The target is an SRPBCC family protein from an Actinomycetes bacterium.

Target sequence: MTAPDVNVQTNITGKAIDVWSAVADPRRITEWSPESASVRCEVEGTLPVGATFSGSNRNGRRQWSTKCRVIESEPGRAFAFDVTFKGMAVARWRYEITDGPDGVCVEEQWWECRGVFLRLMGPLGTGVSDRRAHNEAGMKVTLAALKADMEA

Starting minibinder: NEEEEEEELEDELFKEFIEADRLYEEVRELKEKEGPGGNSPELRRLKRELMKVMRRIMKKVKRAKDPIIKIAAARLYKPVLKLVQ

Co-folded model of the target and the binder:
């Protein structure tokens, strides 16, 4: 697996399995992620590899839907999924949990997977012209919200 | 009804976008492999197929109501023309 295009991290006081269980449940993404509006998934709780879910995303007045497939689900360690839009590759997201100074270190990782069509169309449909910068800012917000939730 | 017909048209267009994206990358990769002045029969075939898909897109997009889809198709046309030259 290549290095992520964006990698942000935070330290969370708590147990690895508790943090993992939160991020491996995609319905909870809306609790922390500024762009995620809702998640539809038939399975409650943490998802195994191969499970699918749908995301409804928002930026200002613009909304769009994506499909996601879990590619990694290792309790206490990692959770990852691939994102598509209308069959076209969009992104890979990954959460990685390691030992940290007062609990765990949580990394949120993102890979750009779009081909030429979505790179041209994406700004019009989402209102985001610099997807890397936009995602980096949102990922920091997500990790801050996750940390607050886990330490509450 | 009109919503179902528009959804079917958009689904067809996105299938064409996927096909064009694959052909674009195949042409780009083969041009890079052959170098300047490359004009193999396979490269010519891929360029023709890519232009066939692009013509289908531009024809279908005229019927689409979503302005974002129309703009995306129009923005794609120039890079494709440049690539197939």
């Amino acid at each position: 697996m290549t290095a992520p295009d964006v990698n942000v991290q935070t330290n969370i006081t708590g147990k690895a399995i508790d943090v993992w269980s939160a991020v491996a449940d995609p319905r909870r993404i809306t609790e922390w992620s500024p762009e995620s509006a809702s998640v539809r998934c038939e399975v409650e709780g943490t998802l195994p590899v191969g499970a699918t879910f749908s995301g409804s995303n928002r930026n200002g007045r613009r909304q769009w839907s994506t499909k996601c497939r879990v590619i990694e689900s290792e309790p206490g360690r990692a959770f990852a999924f691939d994102v598509t839009f209308k069959g076209m590759a969009v992104a890979r997201w990954r959460y990685e949990i390691t030992d940290g100074p007062d609990g765990v270190c949580v990394e949120e990782q993102w890979w750009e997977c779009r081909g030429v069509f979505l790179r041209l169309m994406g700004p019009l449909g989402t209102g985001v012209s610099d997807r890397r910068a936009h995602n980096e800012a949102g990922m920091k917000v997500t990790l801050a919200a996750l940390k607050a939730d886990m330490e509450a | 009804n009109e919503e179902e017909e528009e959804e079917e048209l958009e689904d067809e267009l996105f299938k064409e976008f996927i096909e064009a994206d694959r052909l674009y990358e195949e042409v780009r990769e083969l041009k890079e492999k052959e170098g300047p002045g490359g004009n193999s029969p396979e490269l010519r075939r891929l360029k023709r197929e890519l232009m066939k898909v692009m013509r289908r897109i531009m024809k279908k997009v005229k019927r689409a109501k979503d302005p974002i889809i129309k703009i995306a198709a129009a923005r794609l046309y120039k890079p494709v023309l440049k690539l197939v030259q």

All structures and binding effects described here are computed, and none is measured.

Round 1 makes the mutations R75→L and L76→H in the binder's third helix, and the variant ranks worse. Neither it nor the starting design settles convincingly on the target, so contacts cannot explain the difference. The start remains the current lead.

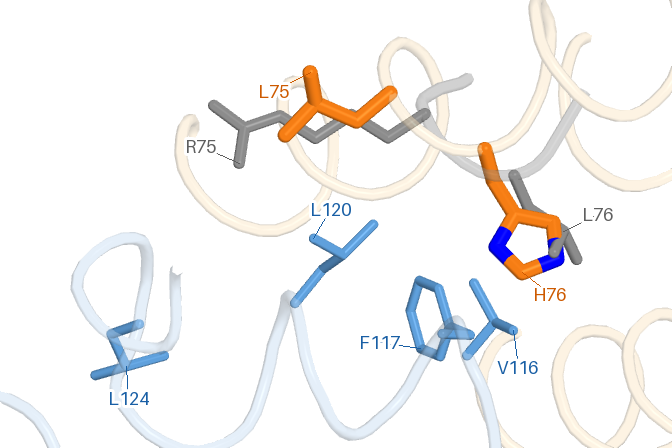
R75→L and L76→H near target V116, F117, L120 and L124, with old side chains gray, new ones orange and target residues blue. Throughout, dashed lines are the polar contacts of just the one model drawn; the text counts only contacts that most of the models share.

Round 2 pairs D21→R in helix 1 with L76→N, giving a poorer predicted binder. Its placement is still uncertain and offers no structural explanation.

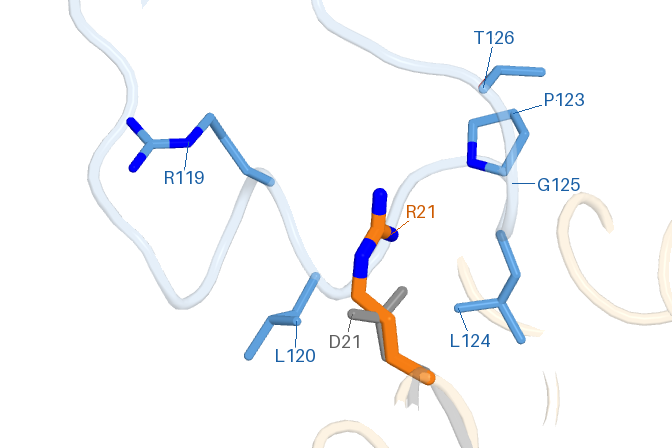
D21→R near target R119, L120 and P123, with the old binder laid onto the new pose.

With E16→L and I18→R in round 3, predicted binding is far stronger, and both are carried forward. The binder now has a defined position, with R18 hydrogen bonding to the backbone of target K86 and lying against the neighboring loop residues G87 and M88. Arginine suits such a loop, offering a greasy stem and a tip that can reach a backbone carbonyl. L16 stays off the target, though it may contribute by stabilizing helix 1.

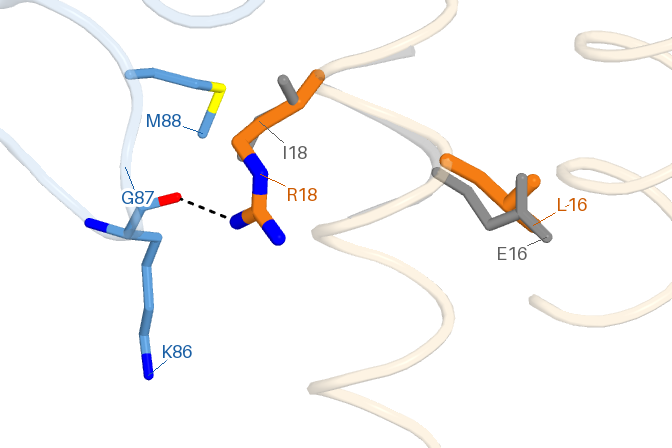
I18→R and E16→L, with target K86, G87 and M88.

Round 4, D11→F with I71→R, ranks better and becomes the current lead. Position 11 stays clear of the target, while R71 rests against target L124 as the isoleucine did. These unchanged contacts leave the gain unexplained.

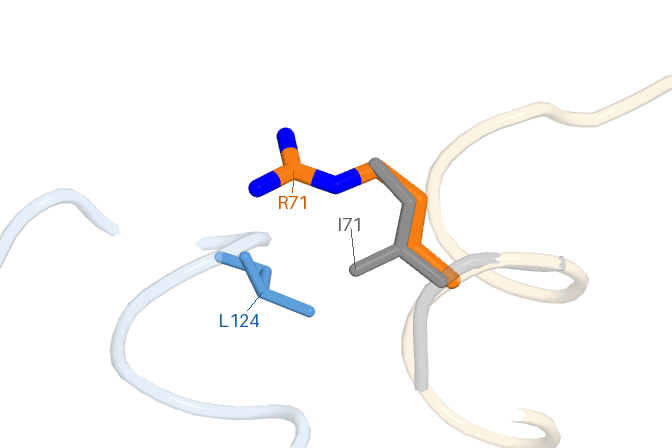
I71→R beside target L124.

F14→P and R18→Y, in round 5, are predicted to be severely damaging. The binder no longer docks reliably. Its F14 had nestled among target F85, K86, M88 and M121; proline removes that ring and probably distorts helix 1. Tyrosine also replaces the arginine that bonded to the loop, so either mutation could be responsible.

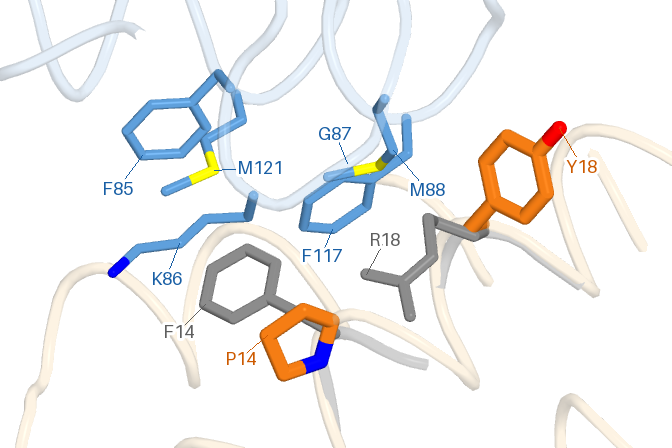
F14→P and R18→Y near target F85, K86 and M88, with the variant laid onto the earlier pose.

Round 6 tries D21→S and R75→L, which rank far worse. Again the placement becomes uncertain. Binder R75 had touched target L124, while D21 sat against target G115 and hydrogen bonded to the backbone of V116 and F117. Those residues begin a helix, where exposed backbone NH groups welcome a carboxylate. A short, neutral serine is probably a poor substitute.

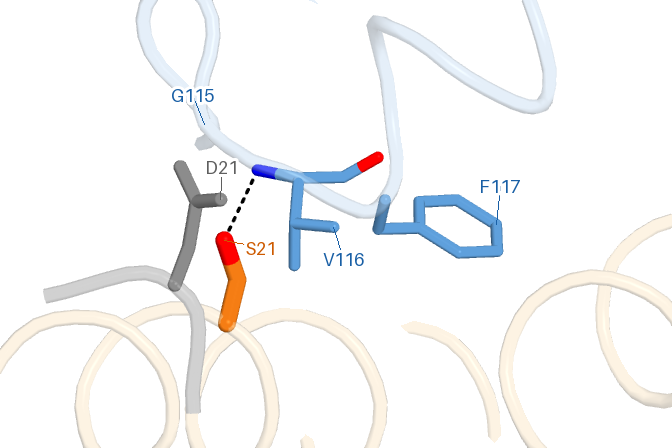
D21→S beside target G115, V116 and F117.

Round 7 combines I68→V, R75→L and P79→A. Predicted binding is stronger, and all three enter the current lead. V68 keeps the isoleucine's contacts with target M121, L124 and G125. Position 75 shifts from target L124 to L120, setting leucine against leucine, and binder D21 and L76 gain contact with target F117. A79 is off the interface, but replacing proline may regularize helix 3. The credit cannot be divided, although R75→L's presence here points to D21→S as the problem in round 6.

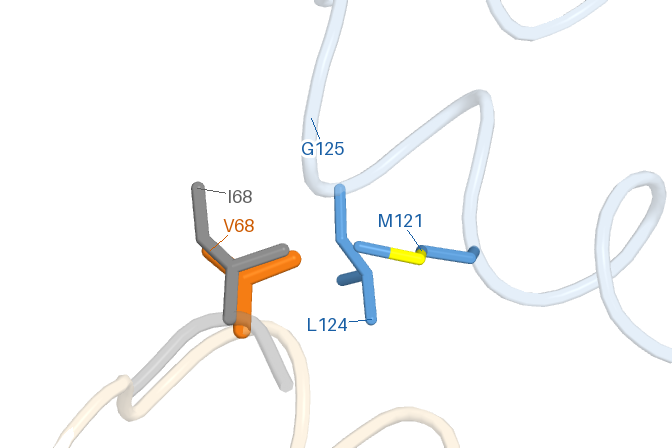
I68→V beside target M121, L124 and G125.

E10→K, F14→M and A72→G make round 8 a much poorer predicted binder. M14 retains target K86 and M88 but loses F85, F117 and M121. G72 only grazes target F117 and M121, where alanine's methyl had fitted, and binder L76 loses F117 too. Position 10 makes no lasting contact either way, so the thinned hydrophobic center is the likely cause.

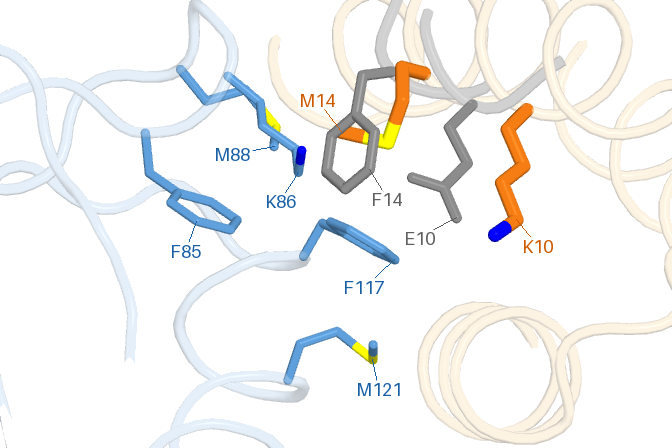
F14→M and E10→K, with target F85, K86, M88, F117 and M121.

Round 9 introduces E10→V, F17→V and R71→I, and predicted binding is far weaker. Binder F17 had bridged target M88 and F117; valine reaches only F117. Binder R18 also slips from target G87, and D21 from its packing against F117. With position 10 still clear of the target and I71 still on target L124, the missing ring is the leading suspect.

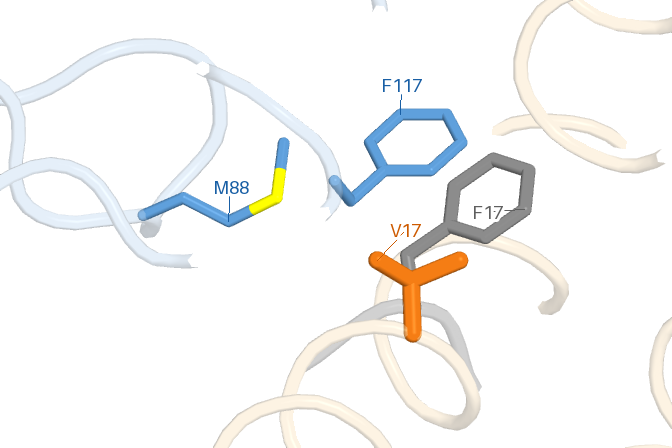
F17→V beside target M88 and F117.

In round 10, R18→I, Y24→F and Y77→K rank worse. I18 still covers target G87 and M88, but its hydrocarbon side chain cannot hydrogen bond to K86, which plausibly explains the drop. F24 keeps the tyrosine's contact with target V116, and position 77 lies outside the interface.

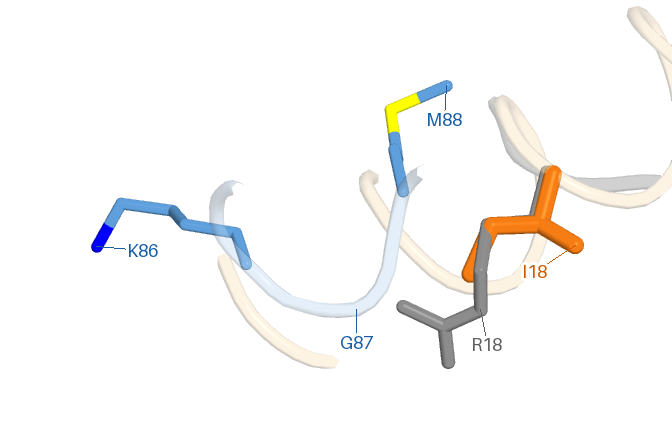
R18→I beside target K86, G87 and M88.

G37→K and Y77→E, in round 11, are predicted to be tolerated, with essentially no change. Neither the binder's loop position 37 nor position 77 engages the target, and the current lead stays.

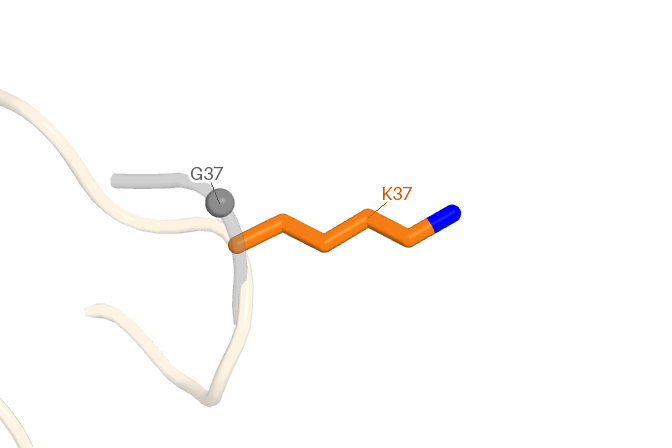
G37→K, with no target residue close enough to draw.

Round 12 brings R22→E and V27→I, and ranks about the same. Both lie in helix 1 without touching the target, which may be why even a charge reversal passes unnoticed. Neither is kept.

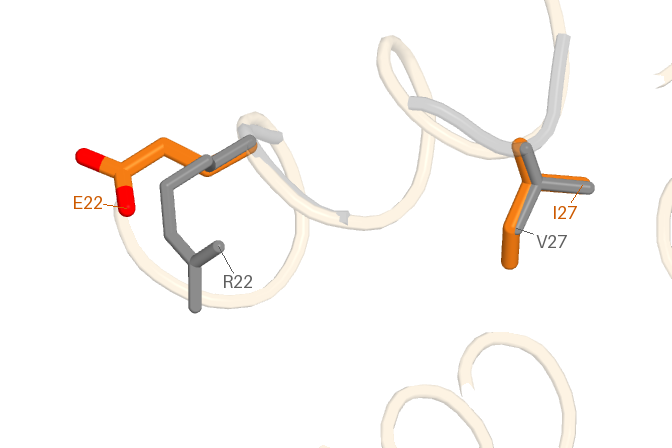
R22→E and V27→I, with no target residue close enough to draw.

With E6→M, R18→I and D66→N, round 13 is predicted to be very damaging. Isoleucine again gives up the hydrogen bond to target K86, and binder L76 loses target F117. The drop exceeds that of round 10, so the accompanying mutations may matter, although neither position contacts the target.

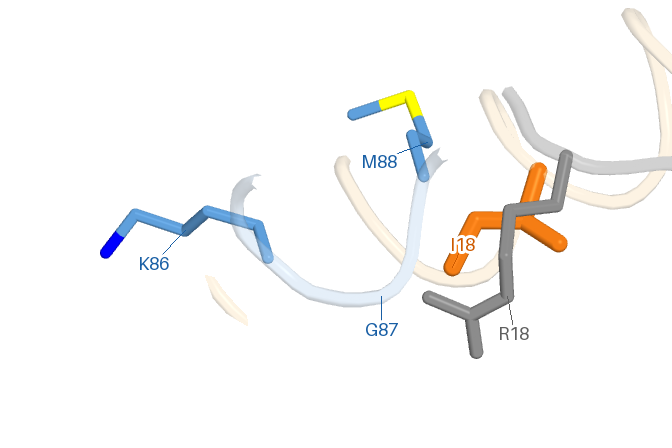
R18→I with the target loop residues K86, G87 and M88.

L43→M and A64→V leave predicted binding about level in round 14. They sit in the binder's second helix and a loop, both out of contact with the target, and are not carried forward.

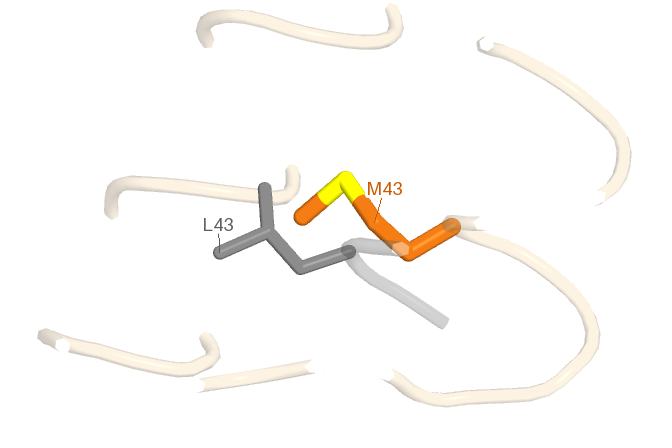
L43→M, with no target residue close enough to draw.

Round 15, V68→I with L76→W, ranks far worse. The partners are unchanged: target M121, L124 and G125 for position 68, and V116, F117 and L120 for position 76. Contacts therefore do not explain the result. Since earlier leads docked with I68, my guess is that tryptophan is too bulky against the target helix.

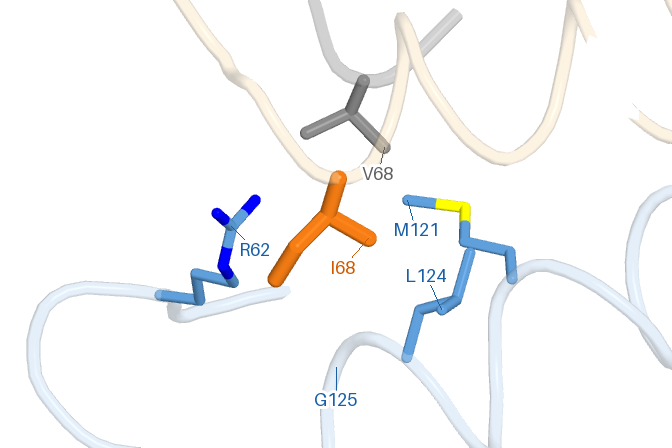
V68→I among target R62, M121, L124 and G125.

For D21→T and E26→Q in round 16, predicted binding is much weaker. The variant has no dependable position on the target. Binder E26 was outside the interface, whereas D21 touched target G115 and F117 and bonded to the F117 backbone. As with serine, a hydroxyl seems unable to stand in for the carboxylate.

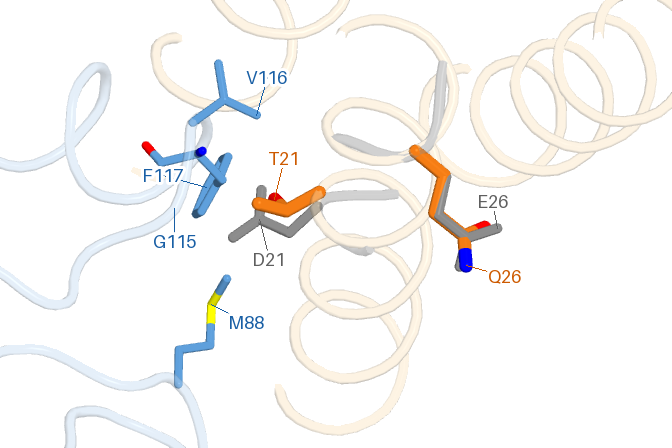
D21→T and E26→Q near target G115, V116 and F117, with the variant laid onto the earlier pose.

Round 17 tests E10→I, D21→E and I69→M, a far poorer predicted binder. Glutamate keeps the charge and bonds to the backbone of target G115 and F117, but no longer packs against F117. Binder position 69 loses its faint touch on target M121, V68 loses M121 as well, and position 10 remains clear. The longer acid may displace the binder, though M69 could equally disturb helix 3.

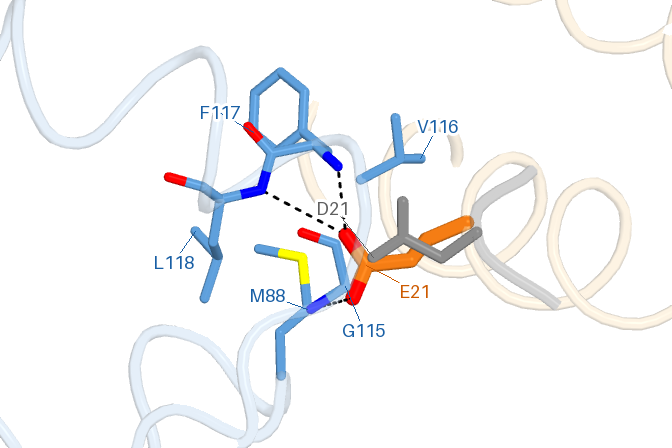
D21→E beside target G115, V116 and F117.

F14→M and L75→K, in round 18, rank far worse. Methionine again loses target F85, F117 and M121, this time with binder A72 intact, strengthening the case for a ring at position 14. K75 reaches both target L120 and L124, but brings a charge to a hydrophobic surface and may share the blame.

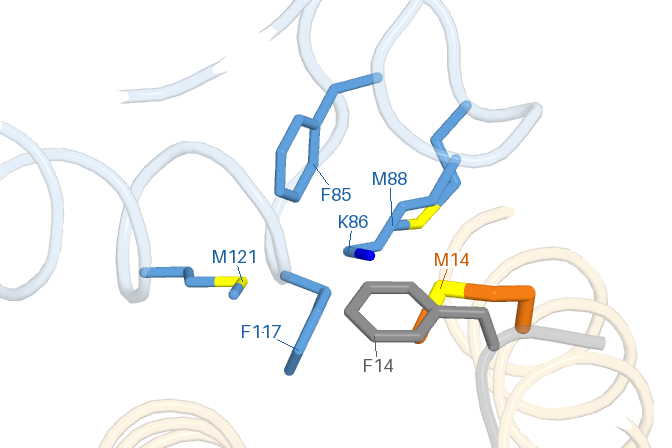
F14→M among target F85, K86, M88, F117 and M121.

Round 19 makes F17→Y and A72→I, and predicted binding is far weaker. The binder adopts a different pose. Y17 adds target G87 to M88 and F117, while I72 leaves target F117 for K86 and M88, keeping M121. Isoleucine probably cannot fit the space alanine occupied, though the tyrosine hydroxyl may also encourage the shift.

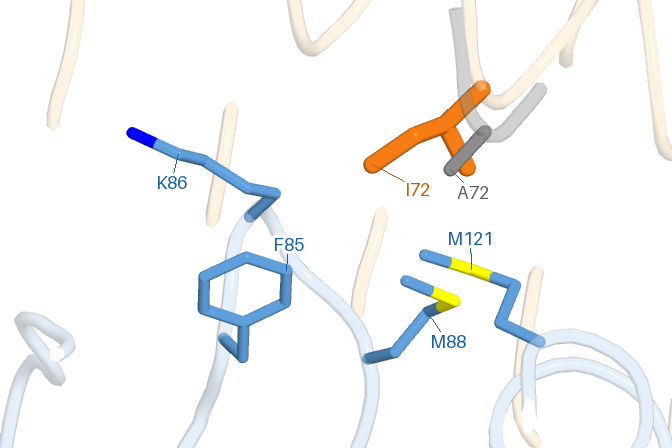
A72→I near target F85, K86, M88 and M121, with the old binder laid onto the new pose.

The best design is the round 7 lead, carrying D11→F, E16→L, I18→R, I68→V, I71→R, R75→L and P79→A. It ranks far better than the start, and its interface is modelled with confidence.

Final sequence: NEEEEEEELEFELFKLFREADRLYEEVRELKEKEGPGGNSPELRRLKRELMKVMRRIMKKVKRAKDPVIKRAAALLYKAVLKLVQ

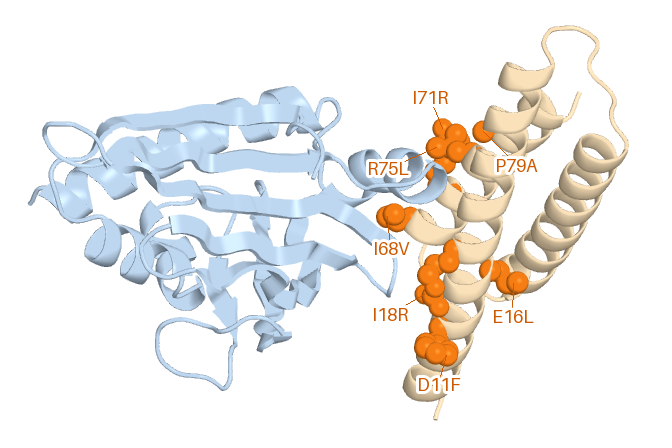
The final complex, with the target pale blue, the binder pale orange and side chains that differ from the start as orange spheres.

The predictions favor a binder that covers the target's hydrophobic patch, formed by F85, M88 and the helix from V116 to G125, and hydrogen bonds to the backbone at its edges. On binder helix 1, that means phenylalanines at 14 and 17, arginine at 18 for the target's K86 loop, aspartate at 21 for the start of the target helix, and an aromatic at 24 over target V116. On helix 3, they favor valine at 68, arginine at 71 with its stem against target L124, a small alanine at 72, and leucines at 75 and 76.

Because the mutations came in groups, these preferences are inferences. The predictions argue against losing either central ring, removing the hydrogen bond at 18, or replacing D21, even with glutamate. They also disfavor glycine or isoleucine at 72, lysine at 75, and tryptophan at 76.